Shaping a minibinder against an FMN reductase-like domain

A phenylalanine sits in a loop of the target, with hydrophobic side chains from the binder's first helix gathered around it. That target is an NADPH-dependent FMN reductase-like domain-containing protein from Actinomycetes. The binder, 89 residues long, also lays a strand between target strands and rests two more helices along a target helix. All structures and effects here come from computer prediction, and real binding may differ.

Target sequence: MRVVDLAELNLPFHDEPGQPVDGGPYAHEHTRRWSEATDAADAFVFVMPEYNRGYSAPLKNALDYLYREWHHKPAGFVSYGMSSAGMRAVEQLKPVLGALRMVPLAESVNIGLRQAVADDGTFMPSAPMRAAAQGMLDELRLIAELMSAARIEVRA

Starting binder: MRISELLERLFSAIASGYRRAVESGGGEGARLFNELIVRFRLEALSSEDSPLSPEERNEILIDLLEQLLASSSSPAERAFYEAQLAKRR

Here is the predicted structure of the unmutated complex.
Amino acid sequence: MRVVDLAELNLPFHDEPGQPVDGGPYAHEHTRRWSEATDAADAFVFVMPEYNRGYSAPLKNALDYLYREWHHKPAGFVSYGMSSAGMRAVEQLKPVLGALRMVPLAESVNIGLRQAVADDGTFMPSAPMRAAAQGMLDELRLIAELMSAARIEVRA
Amino acid sequence: MRISELLERLFSAIASGYRRAVESGGGEGARLFNELIVRFRLEALSSEDSPLSPEERNEILIDLLEQLLASSSSPAERAFYEAQLAKRR
């Protein structure tokens, strides 16, 4: 398990002269590093807030940099927000992942911040939240095994 | 790695990211929410038993394969999905 914080990744706005669908060669070192890291992964979990009922610009930008590196890989979600616990942002992201030929999981972890953050600012996962995350990770494993076989068979 | 270990690492990453967002925003509000892409290799996900029954796993895979087949225009993808469905039905 490797964690990428998008603030630390700090990709510029998409700056590749080529189209992502062509799969490279990439002009920029930051793109080549992102491509290598993404291509090496078999599954993802997106941890994301909801802004204006949608997902963030940094997340869309990171997705838009690449194309084939995402193909045939499952994606789970941990969303957070106040009123919807970020569920609307997750639903808007799924068509984007479909265009990238990813497999978005049906199960997600939706965090209501009023309930999950103590008065001192500590993040406190509840028992139902832990159960949802367990179910998500178990489904992620199952689907990652199938989709790994698909990448081998379809590309061969 | 066991699912329980992955679960604890996932929540630790979320908690750490949330703390960094609060600290970097000059207090609450500026960056309450961190955005993470958590990446897994298959070997890290496949190191122990699943709590799902064989029947539950099969149902999940059938539903997924039917959705993938309905949305795929690739002959190679469709052939793979059809073969996988045939094994499970």

Each mutant carries one substitution in the binder and is compared with the incumbent, the best design so far.

Arg39, on the binder's strand, touches the target's Val4, Ala37, Ala41 and Phe44 and lies near the like charge of its Arg2. What happens with asparagine in place of Arg39?

Result: The ranking hardly moves, and the incumbent stays. Asparagine keeps the hydrogen bonds to the backbone of target Arg2 and Ala37. Relief from repulsion may offset the lost contact with Val4.

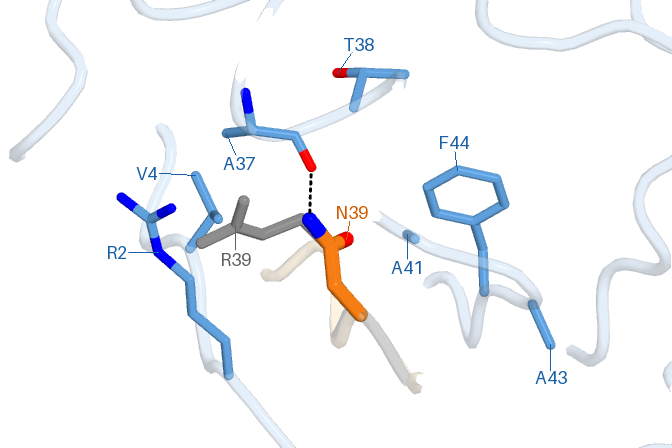
Asparagine (orange) in place of Arg39 (gray), with target residues in blue, including Arg2, Val4, Ala37 and Phe44. In every panel, a dashed line is a polar contact in that particular model; the text goes by what most predictions agree on, which may be fewer bonds.

Next door, the binder's Val38 pairs its backbone with target Val45 and touches target Met1. How does tyrosine in place of Val38 fare?

Result: It ranks worse. The ring adds contacts with target Val3 and Val47, but the binder's first helix loses those with target Leu137 and Val78. The extra bulk probably nudges that helix aside.

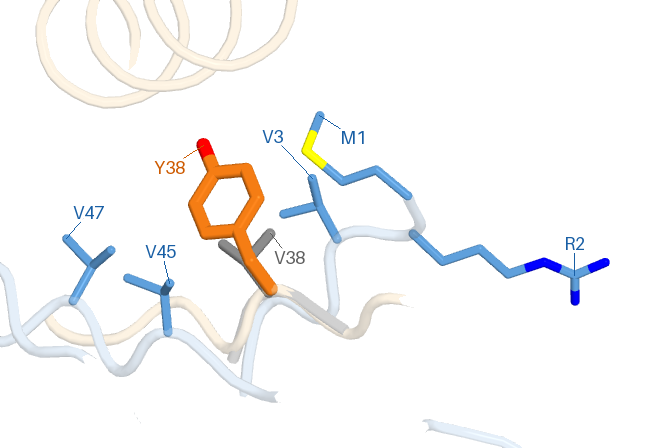
Tyrosine in place of Val38, with target Met1, Val3, Val45 and Val47.

In the loop before the strand, the binder's Phe33 rests against target Pro49, Tyr80 and Leu113. What does tryptophan in place of Phe33 do?

Result: Computed binding is about the same. Tryptophan gives up Pro49, reaches target Val117 and Phe123, and bonds through its backbone to Tyr80. This patch seems to accept either aromatic ring.

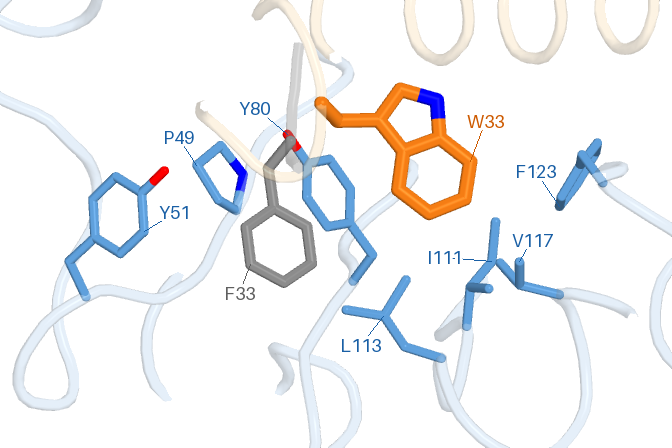
Tryptophan in place of Phe33, with target Pro49, Tyr80, Leu113, Val117 and Phe123.

The binder's Pro51, in the loop after the strand, leans on target Asp138. What should we expect of valine in place of Pro51?

Result: The predicted effect is positive, and this mutant becomes the incumbent. Valine touches target Gln134 and makes a backbone hydrogen bond to Asp138. Proline has no amide hydrogen to donate, so supplying one is a likely source of the gain.

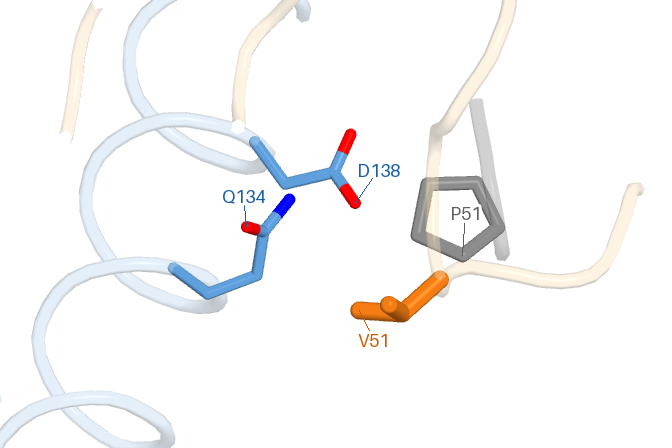
Valine in place of Pro51, with target Gln134 and Asp138.

Arg20, on the binder's first helix, forms salt bridges with target Asp5 and Glu8. What follows from asparagine in place of Arg20?

Result: The rank is essentially unchanged, so arginine stays. The short, neutral asparagine makes no lasting contact with the target. Perhaps these bridges contribute little because water competes for the charges.

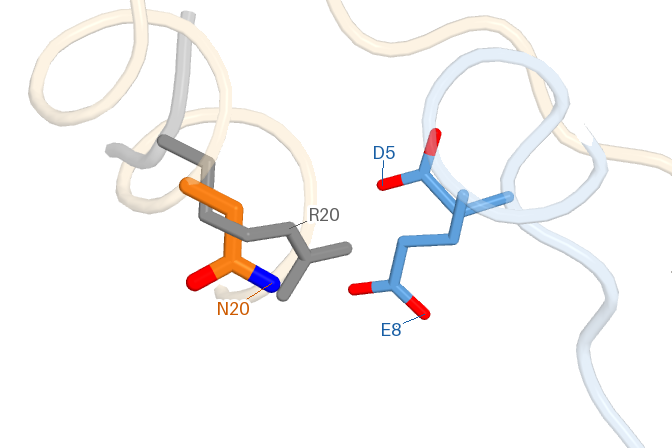
Asparagine in place of Arg20, with target Asp5 and Glu8.

On the same helix, the binder's Ile14 meets target Val47, Val78 and Phe123. How does valine in place of Ile14 compare?

Result: Computed binding holds steady. Valine, one carbon smaller, loses Val78 but still reaches Val47 and Phe123, which apparently suffices.

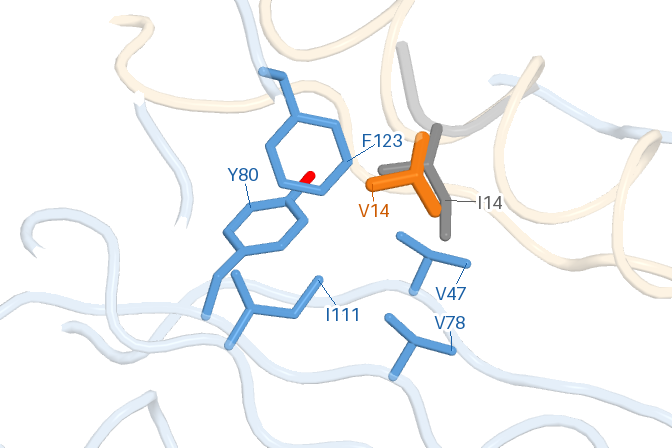
Valine in place of Ile14, with target Val47, Val78 and Phe123.

Leu68, on the binder's second helix, lies against target Met147. What about valine in place of Leu68?

Result: Computed binding goes down. Valine loses Met147 and only grazes target Val103. Leucine's extra length is probably needed to span the gap between the helices.

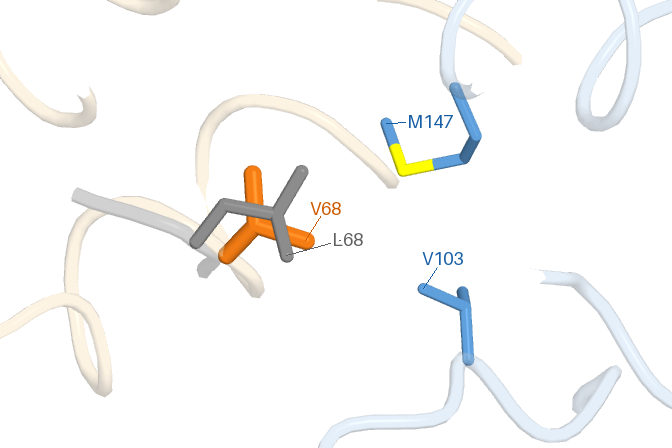
Valine in place of Leu68, with target Val103 and Met147.

The binder's Phe11, in the first helix, nestles among target Phe123, Pro125, Met129, Arg130 and Ala133. What comes of lysine in place of Phe11?

Result: The predicted effect is negative. Lysine keeps only Phe123, and the salt bridge from binder Glu8 to target Arg130 disappears. A flexible, charged chain is likely a poor filler for a largely hydrophobic pocket bordered by arginine.

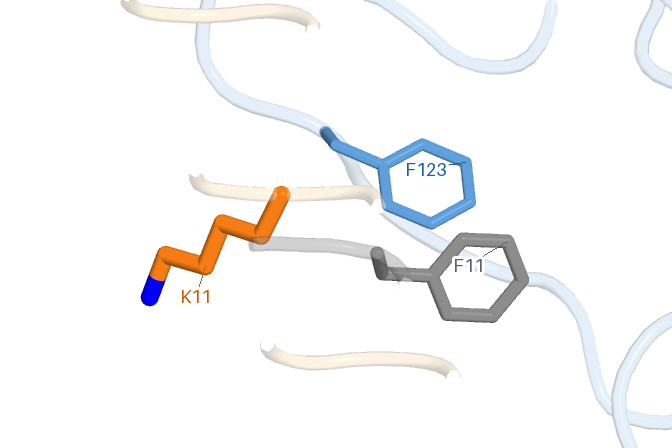
Lysine in place of Phe11, with target Phe123 and the old binder overlaid on the new pose.

Nearby, the binder's Arg9 touches target Met1 and hydrogen-bonds to its backbone. Where does lysine in place of Arg9 land?

Result: It ranks level with the incumbent. Lysine stays against Met1 without the hydrogen bond, suggesting that this bond at the chain's end matters little.

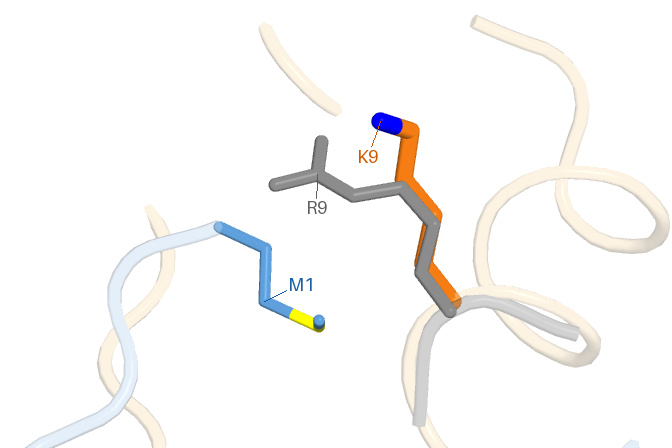
Lysine in place of Arg9, with target Met1.

Leu7 of the binder's first helix contacts Arg130, Ala133 and Leu137 on a target helix. What happens with valine in place of Leu7?

Result: Computed binding goes up, and the substitution joins Val51 in the incumbent. Valine trades Leu137 for target Gln134, to which the backbones of binder Ser4 and Asp49 now hydrogen-bond. The smaller side chain may let the helix settle more favorably, although binder Leu6 and Leu10 also lose Leu137.

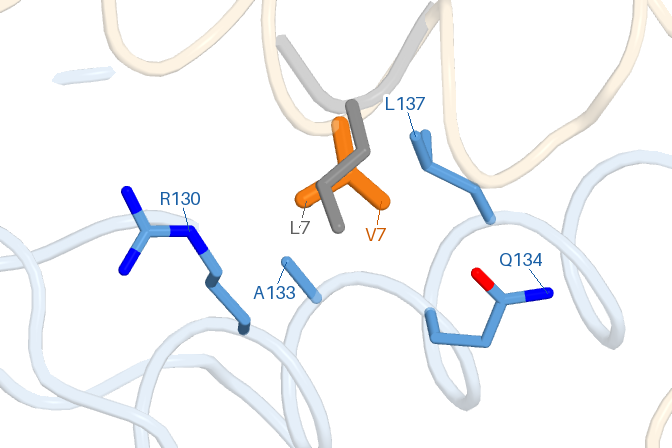
Valine in place of Leu7, with target Arg130, Ala133, Gln134 and Leu137.

Back on the strand, the binder's Ile37 pairs with the backbone of target Val4 and reaches target Leu6, Trp34, Phe46 and Leu59. How does proline in place of Ile37 do?

Result: This mutant ranks worse. A backbone bond with Val4 survives, but contact with Trp34 and Leu59 is gone. Proline probably leaves this hydrophobic pocket underfilled, and its ring is a poor match for regular strand pairing.

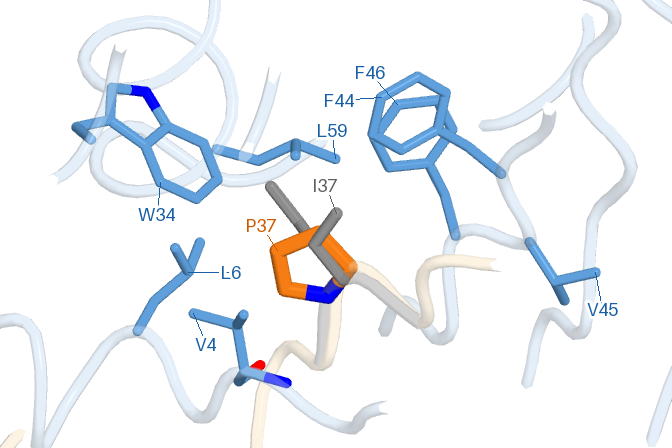
Proline in place of Ile37, with target Val4, Leu6, Trp34, Phe46 and Leu59.

Just before the strand, the binder's Glu35 makes a backbone bond with target Leu6 and touches target Pro49. What of proline in place of Glu35?

Result: The predicted effect is neutral, and glutamate stays. Proline preserves the bond with Leu6 and exchanges Pro49 for target Met48 and Leu59. A loop presumably accommodates its ring more readily than a strand does.

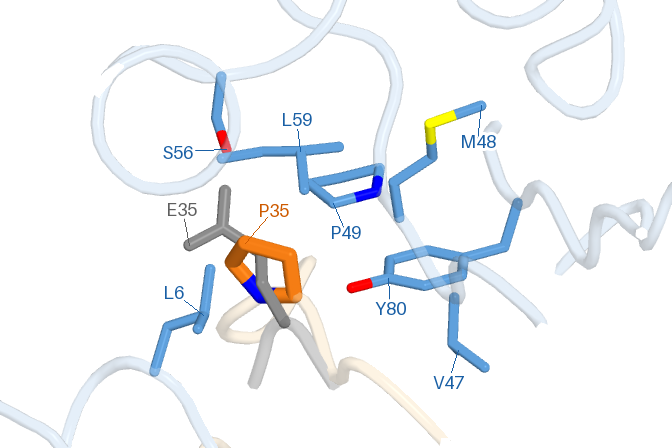
Proline in place of Glu35, with target Leu6, Met48, Pro49 and Leu59.

Arg31, earlier in that binder loop, has no persistent contact with the target. What does lysine in place of Arg31 bring?

Result: The ranking stays about where it is. Lysine finds no partner either, and it preserves the charge, so there is probably little for the interface to register.

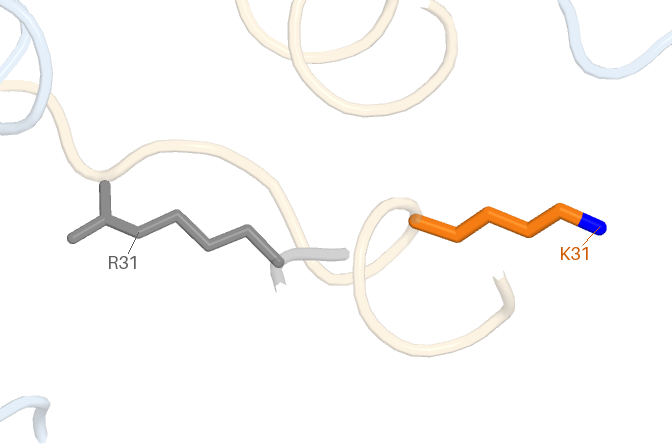
Lysine in place of Arg31, with the old binder overlaid on the new pose and no target residue near enough to draw.

On the second helix, the binder's Arg57 touches target Leu142 and sits near the like charge of target Arg141. How does phenylalanine in place of Arg57 fare?

Result: Computed binding goes down. The repulsion is gone, but the ring makes no stable contact, and binder Ile60 and Leu52 lose target Leu142 and Asp138, respectively. A rigid aromatic group seems to loosen this part of the interface.

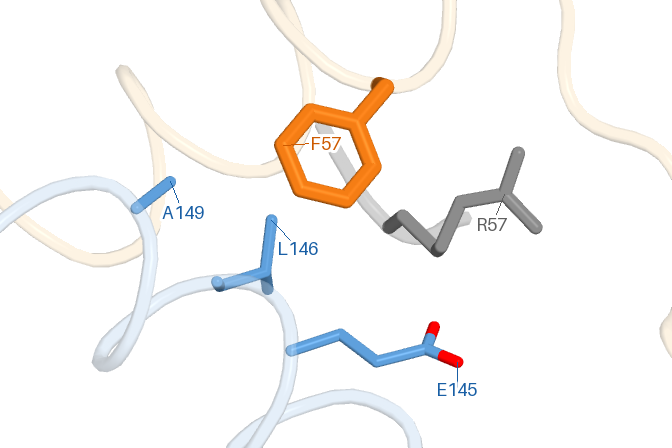
Phenylalanine in place of Arg57, with target Glu145, Leu146 and Ala149 and the old binder overlaid on the new pose.

The binder's Leu52, in the preceding loop, touches target Asp138 and bonds to it through the backbone. What follows from phenylalanine in place of Leu52?

Result: Neither design clearly outranks the other, so leucine stays. The ring touches target Asp138 and Glu139, while the backbone bond is lost. These acidic neighbors probably offer little reward for more hydrophobic surface.

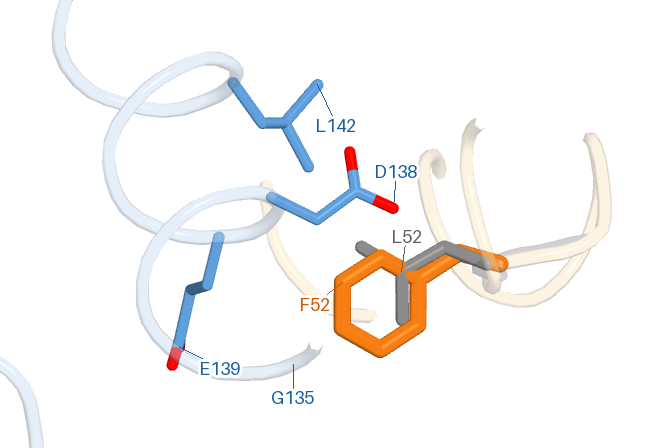
Phenylalanine in place of Leu52, with target Asp138 and Glu139.

Return to the binder's Arg57, against target Leu142 and close to target Arg141. What happens with glutamate in place of Arg57?

Result: The mutant ranks better and takes over as incumbent. Glutamate forms a salt bridge with Arg141 and keeps Leu142. Phenylalanine also removes the positive charge, so the gain likely comes from adding attraction while preserving the fit.

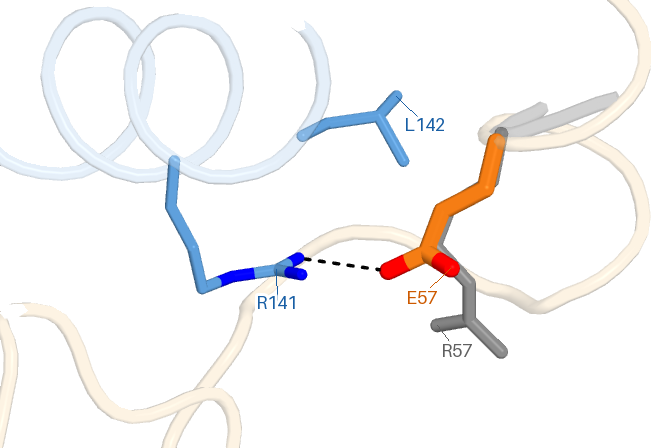
Glutamate in place of Arg57, with target Arg141 and Leu142.

The binder's Leu45, in the loop after the strand, also lies against target Arg141. How does phenylalanine in place of Leu45 compare?

Result: Computed binding shows no real change, and leucine stays. The ring keeps Arg141 and adds target Leu140, but either hydrophobic side chain appears adequate here.

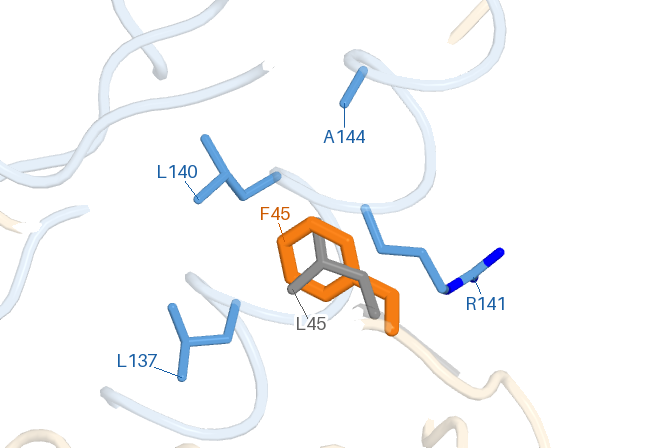
Phenylalanine in place of Leu45, with target Leu140 and Arg141.

The best design overall carries valine in place of Leu7, valine in place of Pro51 and glutamate in place of Arg57. It ranks far better than the start, and its interface is predicted with confidence.

Final binder: MRISELVERLFSAIASGYRRAVESGGGEGARLFNELIVRFRLEALSSEDSVLSPEEENEILIDLLEQLLASSSSPAERAFYEAQLAKRR

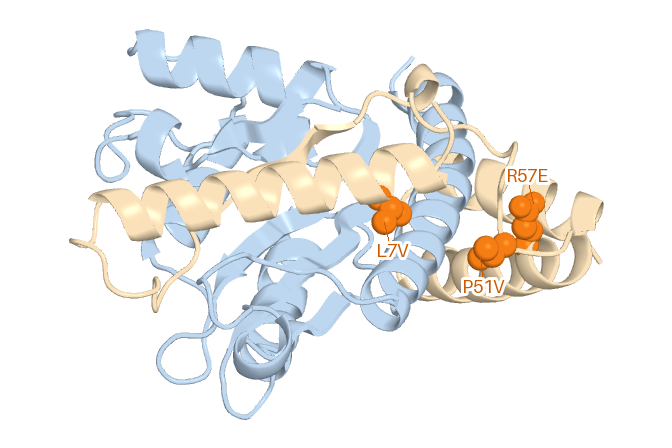
The final complex, with the target pale blue, the binder pale orange and the side chains that differ from the start as orange spheres.

So what does this target want? The predictions favor a binder strand, positions 36 to 40, paired with the target strands around Val4 and Val45. Binder position 37 suits a branched hydrophobic residue that reaches target Trp34 and Leu59, and position 38 a compact one. On the binder's helices, they favor phenylalanine at 11 for the pocket beside target Phe123, the smaller valine at 7, and leucine's reach at 68 toward target Met147.

Along the charged stretch of the target's helix, the predictions favor a residue at binder position 51 whose backbone can donate a hydrogen bond to target Asp138, and an acidic side chain at 57 facing target Arg141. Binder positions 9, 14, 20, 31, 33, 35, 39, 45 and 52 each tolerate the one alternative tried. The choices to avoid, by these predictions, are lysine at 11, proline at 37, a short side chain at 68, and a bulky ring at 38 or 57.